A nanobody against a Planctomycetota 3-keto-disaccharide hydrolase domain

The surface covered by this nanobody had a greasy patch of leucines and prolines, bordered by an aspartate and an arginine, and beside it a more polar stretch of loops bearing glutamine and histidine. It belonged to a 3-keto-disaccharide hydrolase domain-containing protein from unclassified Planctomycetota. Every structure here was modelled, and every verdict on binding came from a calculation on the interface, not from an experiment.

The target sequence: MLSTGLVGWQQVDGQEGTWHFKDGVLCTEGENGGWLATHRQYENFVLALEFRVPPGGNSGVFIRAPLQGDPAYTGMEIQILDDRAEQWSGLQAFQYMGSIYGVQAPSERVSKKAGEWQEMVIVARGSEVQVILNGRKIIDTVLTRYLHKLDEHPGLLRPRGHIGLQNHGSRVEFRHIRLRELPDALS

The starting nanobody: QVQLQESGGGLVQPGGSLRLSCAASGRTFTIYYDSWFRQAPGKEREFVAVALSSTGATFYADSVQGRFTVSRDDAKNTVYLQMNSLKPEDTAVYYCAIFVEISYDNWRFYWGQGTQVTVSS

In silico complex, binder last:
Amino acid sequence: MLSTGLVGWQQVDGQEGTWHFKDGVLCTEGENGGWLATHRQYENFVLALEFRVPPGGNSGVFIRAPLQGDPAYTGMEIQILDDRAEQWSGLQAFQYMGSIYGVQAPSERVSKKAGEWQEMVIVARGSEVQVILNGRKIIDTVLTRYLHKLDEHPGLLRPRGHIGLQNHGSRVEFRHIRLRELPDALS
Amino acid sequence: QVQLQESGGGLVQPGGSLRLSCAASGRTFTIYYDSWFRQAPGKEREFVAVALSSTGATFYADSVQGRFTVSRDDAKNTVYLQMNSLKPEDTAVYYCAIFVEISYDNWRFYWGQGTQVTVSS
């Protein structure tokens, strides 16, 4: 998804020029807020990416998000966080690395140290969502389990939307972003 | 903006039935799903039911499964909750809420004002 640099991506909120691509790495310095979104919408997919965060770093991957509103709630967010940092020791379980933010905690914490490259794979097929972090499946759930959260997370039932990368005040880097669309055979 | 107005609440005996209506009005929009929540005095608001527009699929809280049915009349922009075999524990204010696209890729969640349902002998 980065073979042509930022072609096929758009800045949402914040300011243009916040994200840059150099030597195969997509980066933001953490200023100006907003997020970087795909132009296309995706429904069923396997998304693989590598990322690294600085000490105390915070970012995330939006899936099935519309371009307007807060995509963590109008879509979904898979959390990226240096959850080894002391400043984050008081968070709720569903706010740590690899969670469906505010919805489902990871089954175990398998993040690497800040500054190390980490691998995340997100599988979305209908209402089924899986997250594999550093080779470990830490989310394996069905979104209809969380209907009691629809008032705060109305986007949980969206069938499709944009994929996005959050700029949340930290210098974060992404590379090797790959996507495979899945057939709608289970609908 | 979009406005929701519930009606059809009231007092009913245990085992009775009520049909709640939720009329949507205002600007043009596309409903993605319609849902019902309820809140009993001193309790947190809880999910009751949801219906997806695209597939017609419905989902219910365990406490109402088999007794409540959601439906919709798209021509009237009205959502219904049919409540059968009512129990005292169903006593609550019932709210409809809809998730809608109000303009291209602009999705909003709107709430009604609520209607009281009281189940008592």

Residues were numbered sequentially along each chain, with no antibody numbering scheme. At the start, the binder's CDR1 lay over the target's Leu150, Pro154 and Leu157 to Pro159, while CDR2 covered Thr144, Leu147 and Leu157. CDR3 stretched from the target's Asp151 and Pro154 to its Pro66, Leu67, Gln68 and His162. Each trial changed the baseline, the best design up to that point, and was compared with it.

Trial 1. With Tyr33Asn in CDR1 and Phe109Tyr in CDR3, computed binding went down sharply. The binder's Tyr33 had rested on the target's Leu150, Pro154 and Leu157 and hydrogen-bonded to the Pro154 backbone, while Phe109 had lain against Asp151 and Pro154. The variant could not be placed reliably, so its contacts were unknown. A small polar asparagine would plausibly leave the leucines uncovered, but the hydroxyl added at 109 may also have mattered. The start remained the baseline.

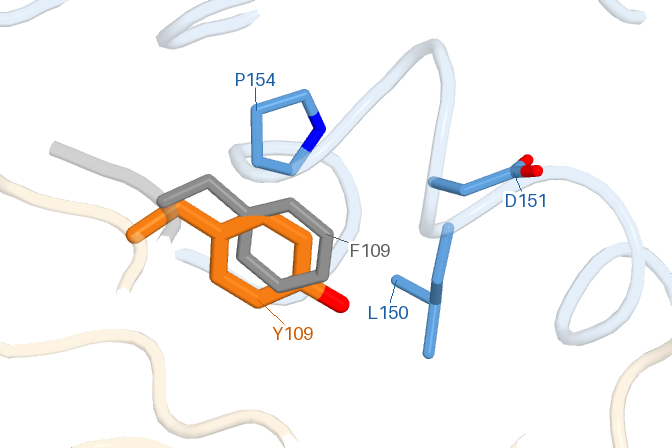
Phe109Tyr beside the target's Leu150, Asp151 and Pro154, with the old side chain gray, the new one orange and target residues blue. The close-ups each come from a single predicted structure, whose polar contacts are dashed; a bond that most other predictions lack is treated as absent in the text.

Trial 2. Tyr32Phe in CDR1 and Arg108Glu in CDR3 were together predicted to be neutral. The binder's Phe32 still leaned on the target's Arg158 and Pro159, but lost the tyrosine's contact with Leu157, including a hydrogen bond to its backbone. Position 108 made no lasting contact with either charge. Apparently neither the hydroxyl nor that positive charge was essential here. The baseline stayed as it was.

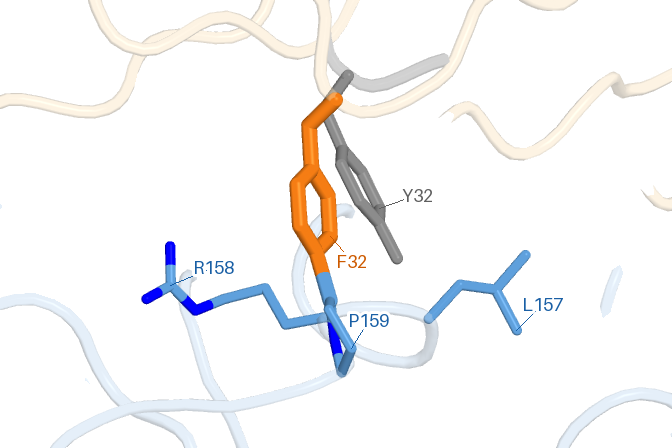
Tyr32Phe with the target's Leu157, Arg158 and Pro159.

Trial 3. Asp105Gly and Phe109Arg, both in CDR3, improved predicted binding. The binder's Arg109 kept the phenylalanine's contacts with the target's Asp151 and Pro154, and added a salt bridge to Asp151 and hydrogen bonds to the backbone of Leu150 and Asp151. Gly105 gave up the aspartate's hydrogen bond to His162, holding only Leu67, backbone to backbone. Elsewhere, the binder's Phe47 reached Leu150, while Phe99 left Gly155 and Asn106 lost its hydrogen bond to Gln68. Pairing a positive side chain with an acidic one seemed the likelier source of the gain, though neither change was tested alone. Both entered the baseline.

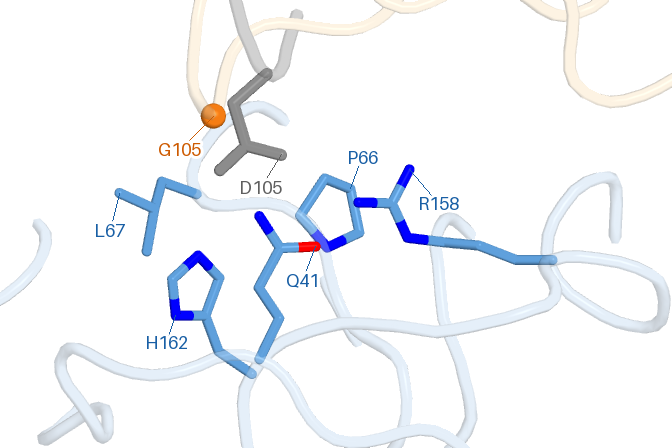
Asp105Gly among the target's Gln41, Pro66, Leu67, Arg158 and His162.

Trial 4. The variant carrying Leu52Tyr in CDR2 and Arg109Lys scored far below the new baseline. The binder's Leu52 had sat against the target's Leu157, and no dependable model emerged to show what the replacements did. Lysine kept the charge but lacked arginine's flat guanidinium group, which can donate hydrogen bonds in several directions. Equally, tyrosine may have been too large beside Leu157. Neither change was kept.

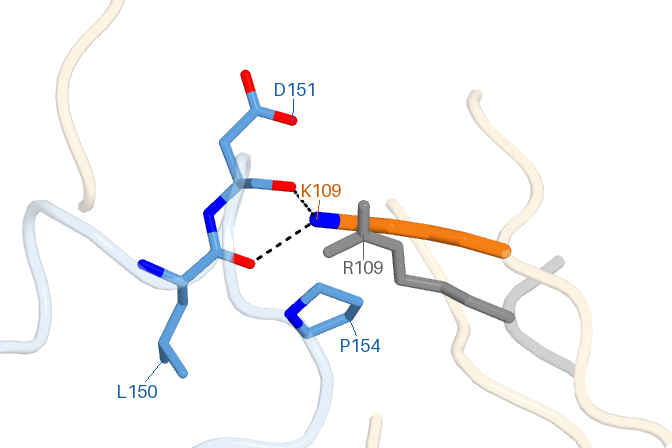
Arg109Lys near the target's Leu150, Asp151 and Pro154.

Trial 5. Pairing Tyr32Phe with Arg109Met greatly reduced predicted binding. The binder's Phe32 touched the target's Arg158 and Pro159 just as the baseline's tyrosine had. Met109, however, only grazed Leu150 and Pro154, the salt bridge and backbone hydrogen bonds vanished, and the binder's Phe47 left Leu150. This pointed to position 109, where a long side chain without a charged tip seemed insufficient. The pair was dropped.

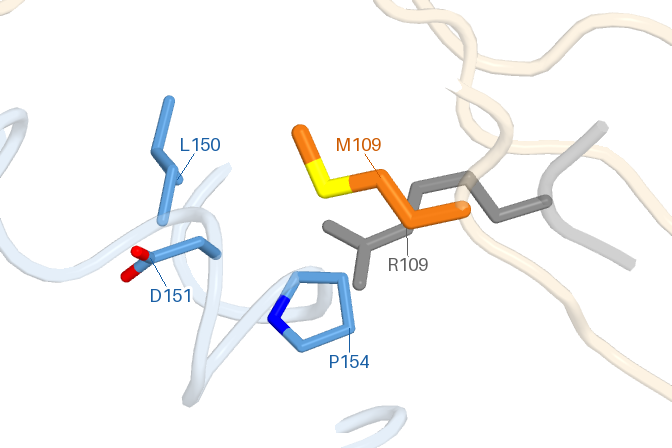
Arg109Met alongside the target's Leu150, Asp151 and Pro154.

Trial 6. Tyr33Phe with Gly105Thr was predicted to bind much worse, and its placement on the target was uncertain. Phenylalanine preserved the ring at binder position 33 but removed the hydroxyl, the likely donor to the target's Pro154 backbone. Threonine put a branched side chain where glycine had let the loop meet Leu67. Either could have been costly, and the baseline held.

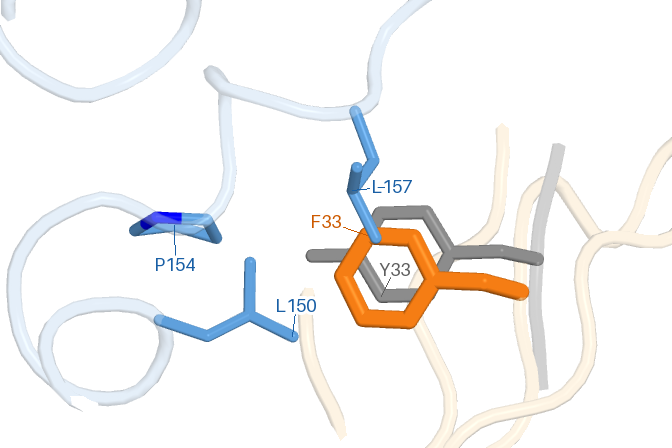
Tyr33Phe with the target's Leu150, Pro154 and Leu157.

Trial 7. Computed binding fell steeply with Arg108Glu and Arg109Phe, and no trustworthy complex was obtained. The binder's Arg108 had only brushed the target's Gln68, and glutamate had been tolerated there in trial 2. Suspicion therefore fell on losing the link from Arg109 to Asp151. Yet trial 2 had also carried Phe109, so the other differences, including Gly105 in place of aspartate, may have contributed. Both arginines stayed.

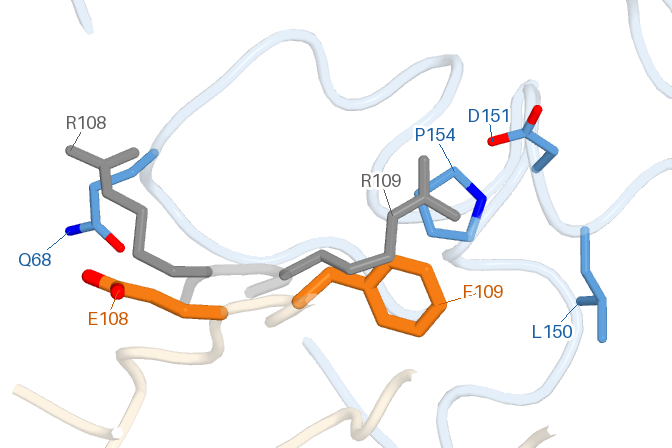
Arg109Phe and Arg108Glu with the target's Gln68, Leu150, Asp151 and Pro154.

Trial 8. Val50Phe in CDR2 and Phe99Tyr in CDR3 were predicted to be strongly deleterious as a pair. The binder's Val50 had touched the target's Leu157, and Phe99 had lain over Pro154 and Arg158. The variant found no convincing position. Both changes added bulk at existing contacts, so crowding was a reasonable guess, and neither was retained.

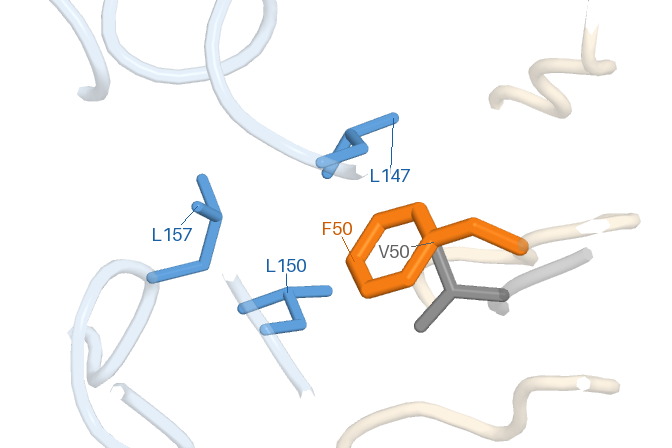
Val50Phe beside the target's Leu147, Leu150 and Leu157.

Trial 9. When Tyr32Phe was combined with Gly105Asp, computed binding went up. The binder's restored Asp105 lay against the target's Leu67 and His162, hydrogen-bonding to the backbone of the former and to the histidine. Phe32 kept its contact with Pro159 but not Arg158. A carboxylate offered the histidine a partner that glycine could not, which probably explained the gain and suggested that trial 3 had improved despite its glycine. Phe32 and Asp105 joined Arg109 in the baseline.

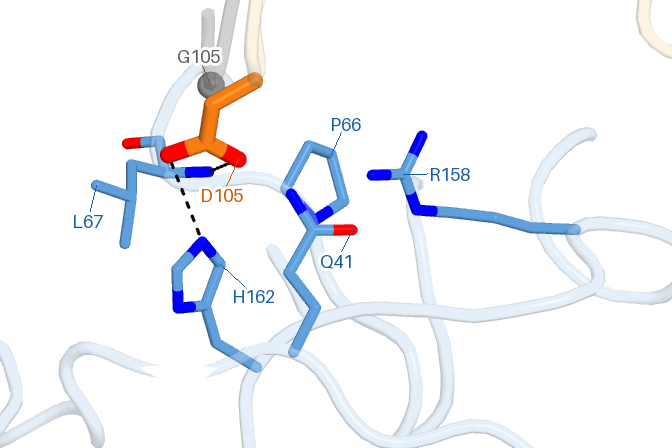
Gly105Asp amid the target's Gln41, Pro66, Leu67, Arg158 and His162.

Trial 10. Phe32Met and Val50Trp lowered predicted binding greatly. The binder shifted on the target, with Met32 meeting Leu157 and Arg158 instead of Pro159, and Trp50 meeting Leu147 and Leu150 instead of Leu157. Meanwhile the binder's Tyr33 lost Leu157, Phe37 lost Leu150 and Phe47 lost Leu147. The large indole seemed to have made its contacts by displacing its neighbours, consistent with the crowding suspected in trial 8. The baseline was unchanged.

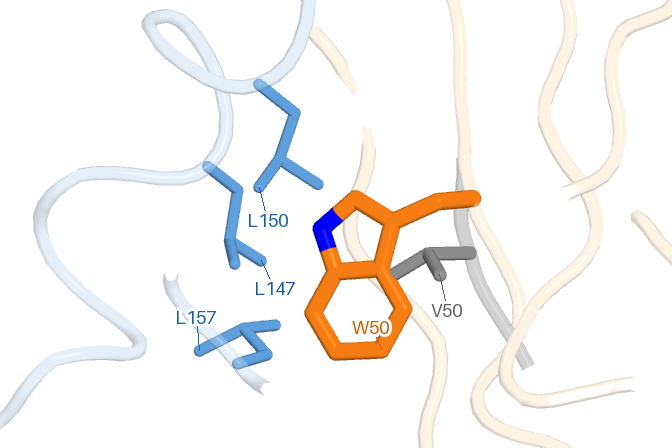
Val50Trp against the target's Leu147, Leu150 and Leu157.

Trial 11. A design with Arg108Gly and Arg109Gln scored well below the baseline. Binder position 108 had no persistent contact before or after. Gln109 still hydrogen-bonded to the target's Asp151, but the salt bridge, the backbone bonds and the Pro154 contact were gone, as was the contact between the binder's Phe47 and Leu150. A neutral amide appeared a poor substitute for arginine, although glycine may also have loosened the loop. Both changes were discarded.

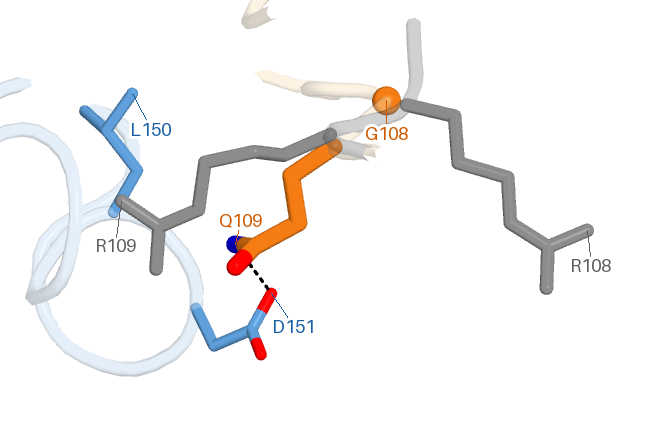
Arg109Gln and Arg108Gly near the target's Leu150 and Asp151, with the old binder overlaid on the new pose.

Trial 12. For Asp105Ile together with Trp107Gly, predicted binding was severely reduced. The binder's Ile105 lost the hydrogen bonds to the target's Leu67 and His162 and merely skimmed Gln68. Where Trp107 had rested on Pro66, glycine made only faint contact with Pro66 and Arg158. The binder moved, and its Val50 picked up Leu147. Removing both a polar anchor and a large ring presumably weakened the hold of CDR3, and neither change was carried forward.

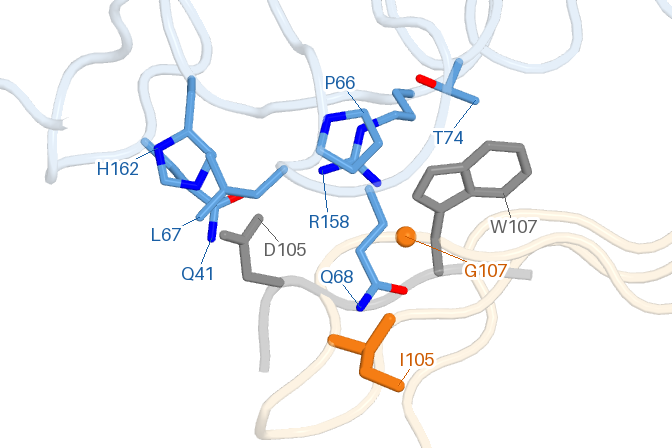
Asp105Ile and Trp107Gly with target residues including Pro66, Leu67, Gln68, Arg158 and His162.

Trial 13. Tyr104His and Asp105Gly, neighbours in CDR3, were predicted to bind far worse. Either ring at binder position 104 scarcely reached the target's Gln41. Gly105 again kept only its backbone bond to Leu67 and lost His162. This supported the reading of trial 9, though glycine had served in an earlier baseline and the contacts did not fully explain so large a drop. Tyr104 and Asp105 remained.

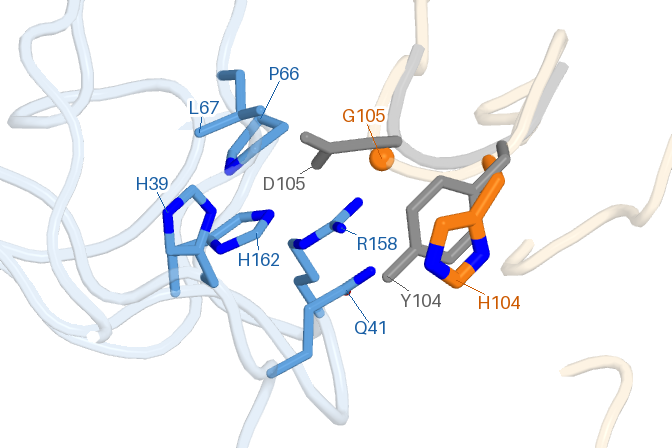
Asp105Gly and Tyr104His near target residues including His39, Gln41, Leu67 and His162.

Trial 14. Phe32Trp in CDR1 and Phe59Trp in CDR2 sent computed binding a long way down. The binder's Phe32 had covered the target's Pro159, and Phe59 had covered Thr144 and Leu147. The new complex was too uncertain to read. One or both sites may have lacked room for an indole, and the phenylalanines were kept.

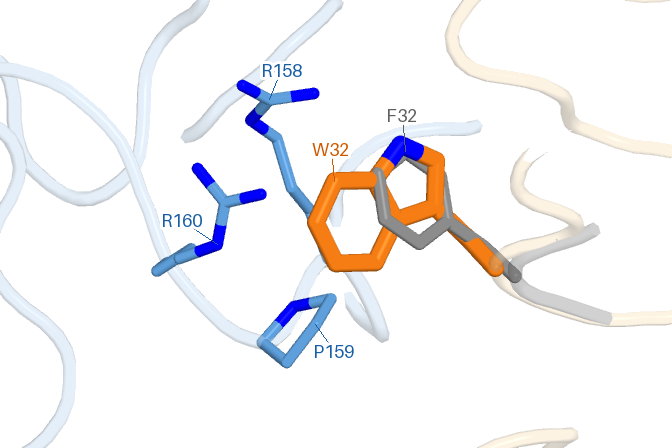
Phe32Trp next to the target's Arg158, Pro159 and Arg160.

Trial 15. The combination of Asp105Thr and Arg109Trp was predicted to be highly deleterious. The binder's Thr105 touched the target's Leu67 and made a backbone bond to Gln68, but lost His162. Trp109 spread over Leu150, Asp151 and Pro154 without any of arginine's polar bonds. Elsewhere, the binder's Tyr33 gained a hydrogen bond to the Arg158 backbone and Val50 reached Leu150, while Tyr33 and Phe37 left Leu150 and Phe32 left Pro159. Surface contact apparently could not replace the charged partners, so the baseline stood.

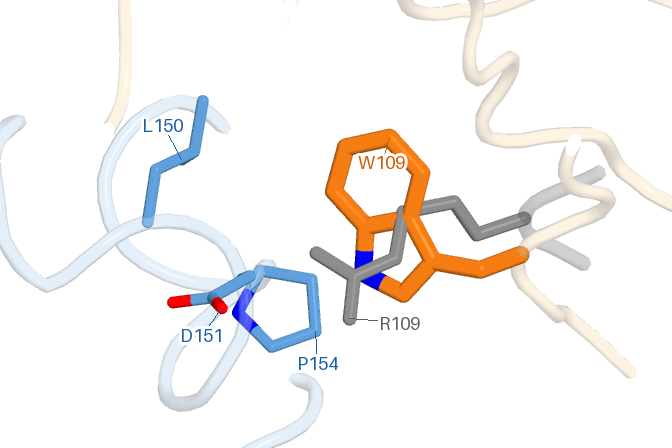
Arg109Trp over the target's Leu150, Asp151 and Pro154.

Trial 16. With Tyr33Ile and Trp107Val, the design scored far below the baseline and had no reliable placement. The changes removed the binder's rings from the target's Leu150 and Leu157 and from Pro66, along with the tyrosine hydroxyl near Pro154. Being hydrophobic was seemingly not enough at one or both positions, and the aromatic residues stayed.

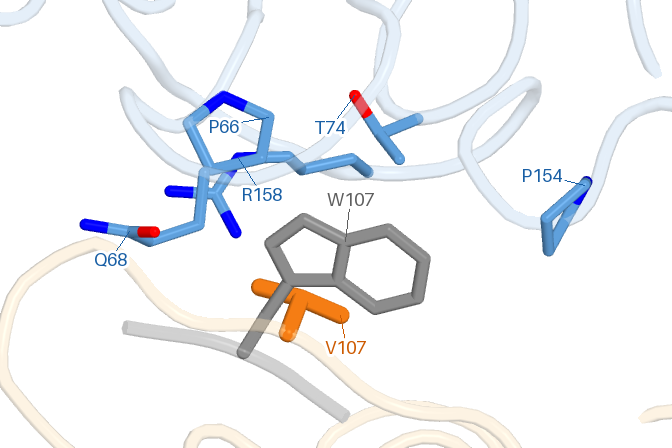
Trp107Val among the target's Pro66, Gln68, Thr74, Pro154 and Arg158.

Trial 17. Ser53Arg in CDR2 and Ile102Thr in CDR3 were predicted to be beneficial together. Neither position held a steady contact with the target, before or after. Elsewhere, the binder's Asp105 gained a hydrogen bond to the target's Gln41 and Asn106 settled against Gln68, while Trp111 left Asp151. An indirect effect on loop shape was possible, but the contacts did not show how it arose or which change was responsible. Both were adopted.

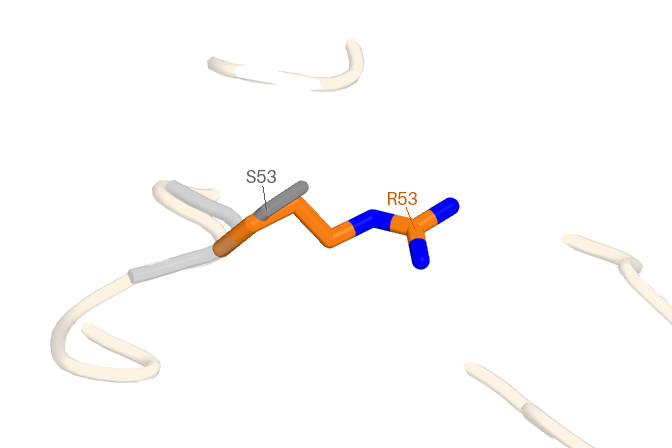
Ser53Arg, with no target residue near enough to be drawn.

That design was the best overall. It carried Tyr32Phe, Ser53Arg, Ile102Thr and Phe109Arg, had a confidently modelled interface, and was predicted to bind far better than the start.

Its sequence: QVQLQESGGGLVQPGGSLRLSCAASGRTFTIFYDSWFRQAPGKEREFVAVALRSTGATFYADSVQGRFTVSRDDAKNTVYLQMNSLKPEDTAVYYCAIFVETSYDNWRRYWGQGTQVTVSS

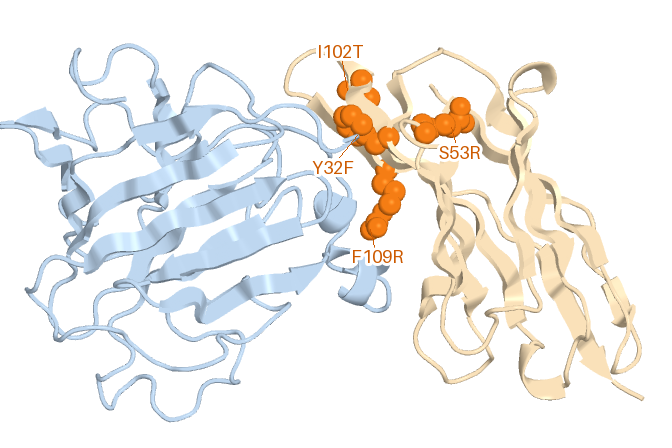
The whole final complex, with the target pale blue, the binder pale orange and the side chains that differ from the start as orange spheres.

The predictions favored a binder with a charged anchor at each of two sites. One was Arg109, engaging the target's Asp151 and the backbone beside it; every design that replaced this arginine scored far lower, even with lysine, though always alongside another change. The other was Asp105, hydrogen-bonded to the target's His162 and Gln41. In the final model, the binder's Arg45 and Glu101 also formed salt bridges to Asp151 and Arg160 respectively, although neither was varied.

Around these anchors, the predictions favored a close hydrophobic fit: the binder's Tyr33 on the target's Leu150 and Leu157 with its bond to the Pro154 backbone, Phe32 at Pro159, Trp107 on Pro66, and Phe99 on Pro154 and Arg158. Compact Val50 and Leu52 met Leu157, while Phe37, Phe47 and Phe59 together covered Leu147 and Leu150. With the caution that all changes came in pairs, the predictions argued against enlarging positions 32, 50, 52, 59 and 99, removing the hydroxyl or ring at 33 or the ring at 107, and trading either charged anchor for an uncharged side chain.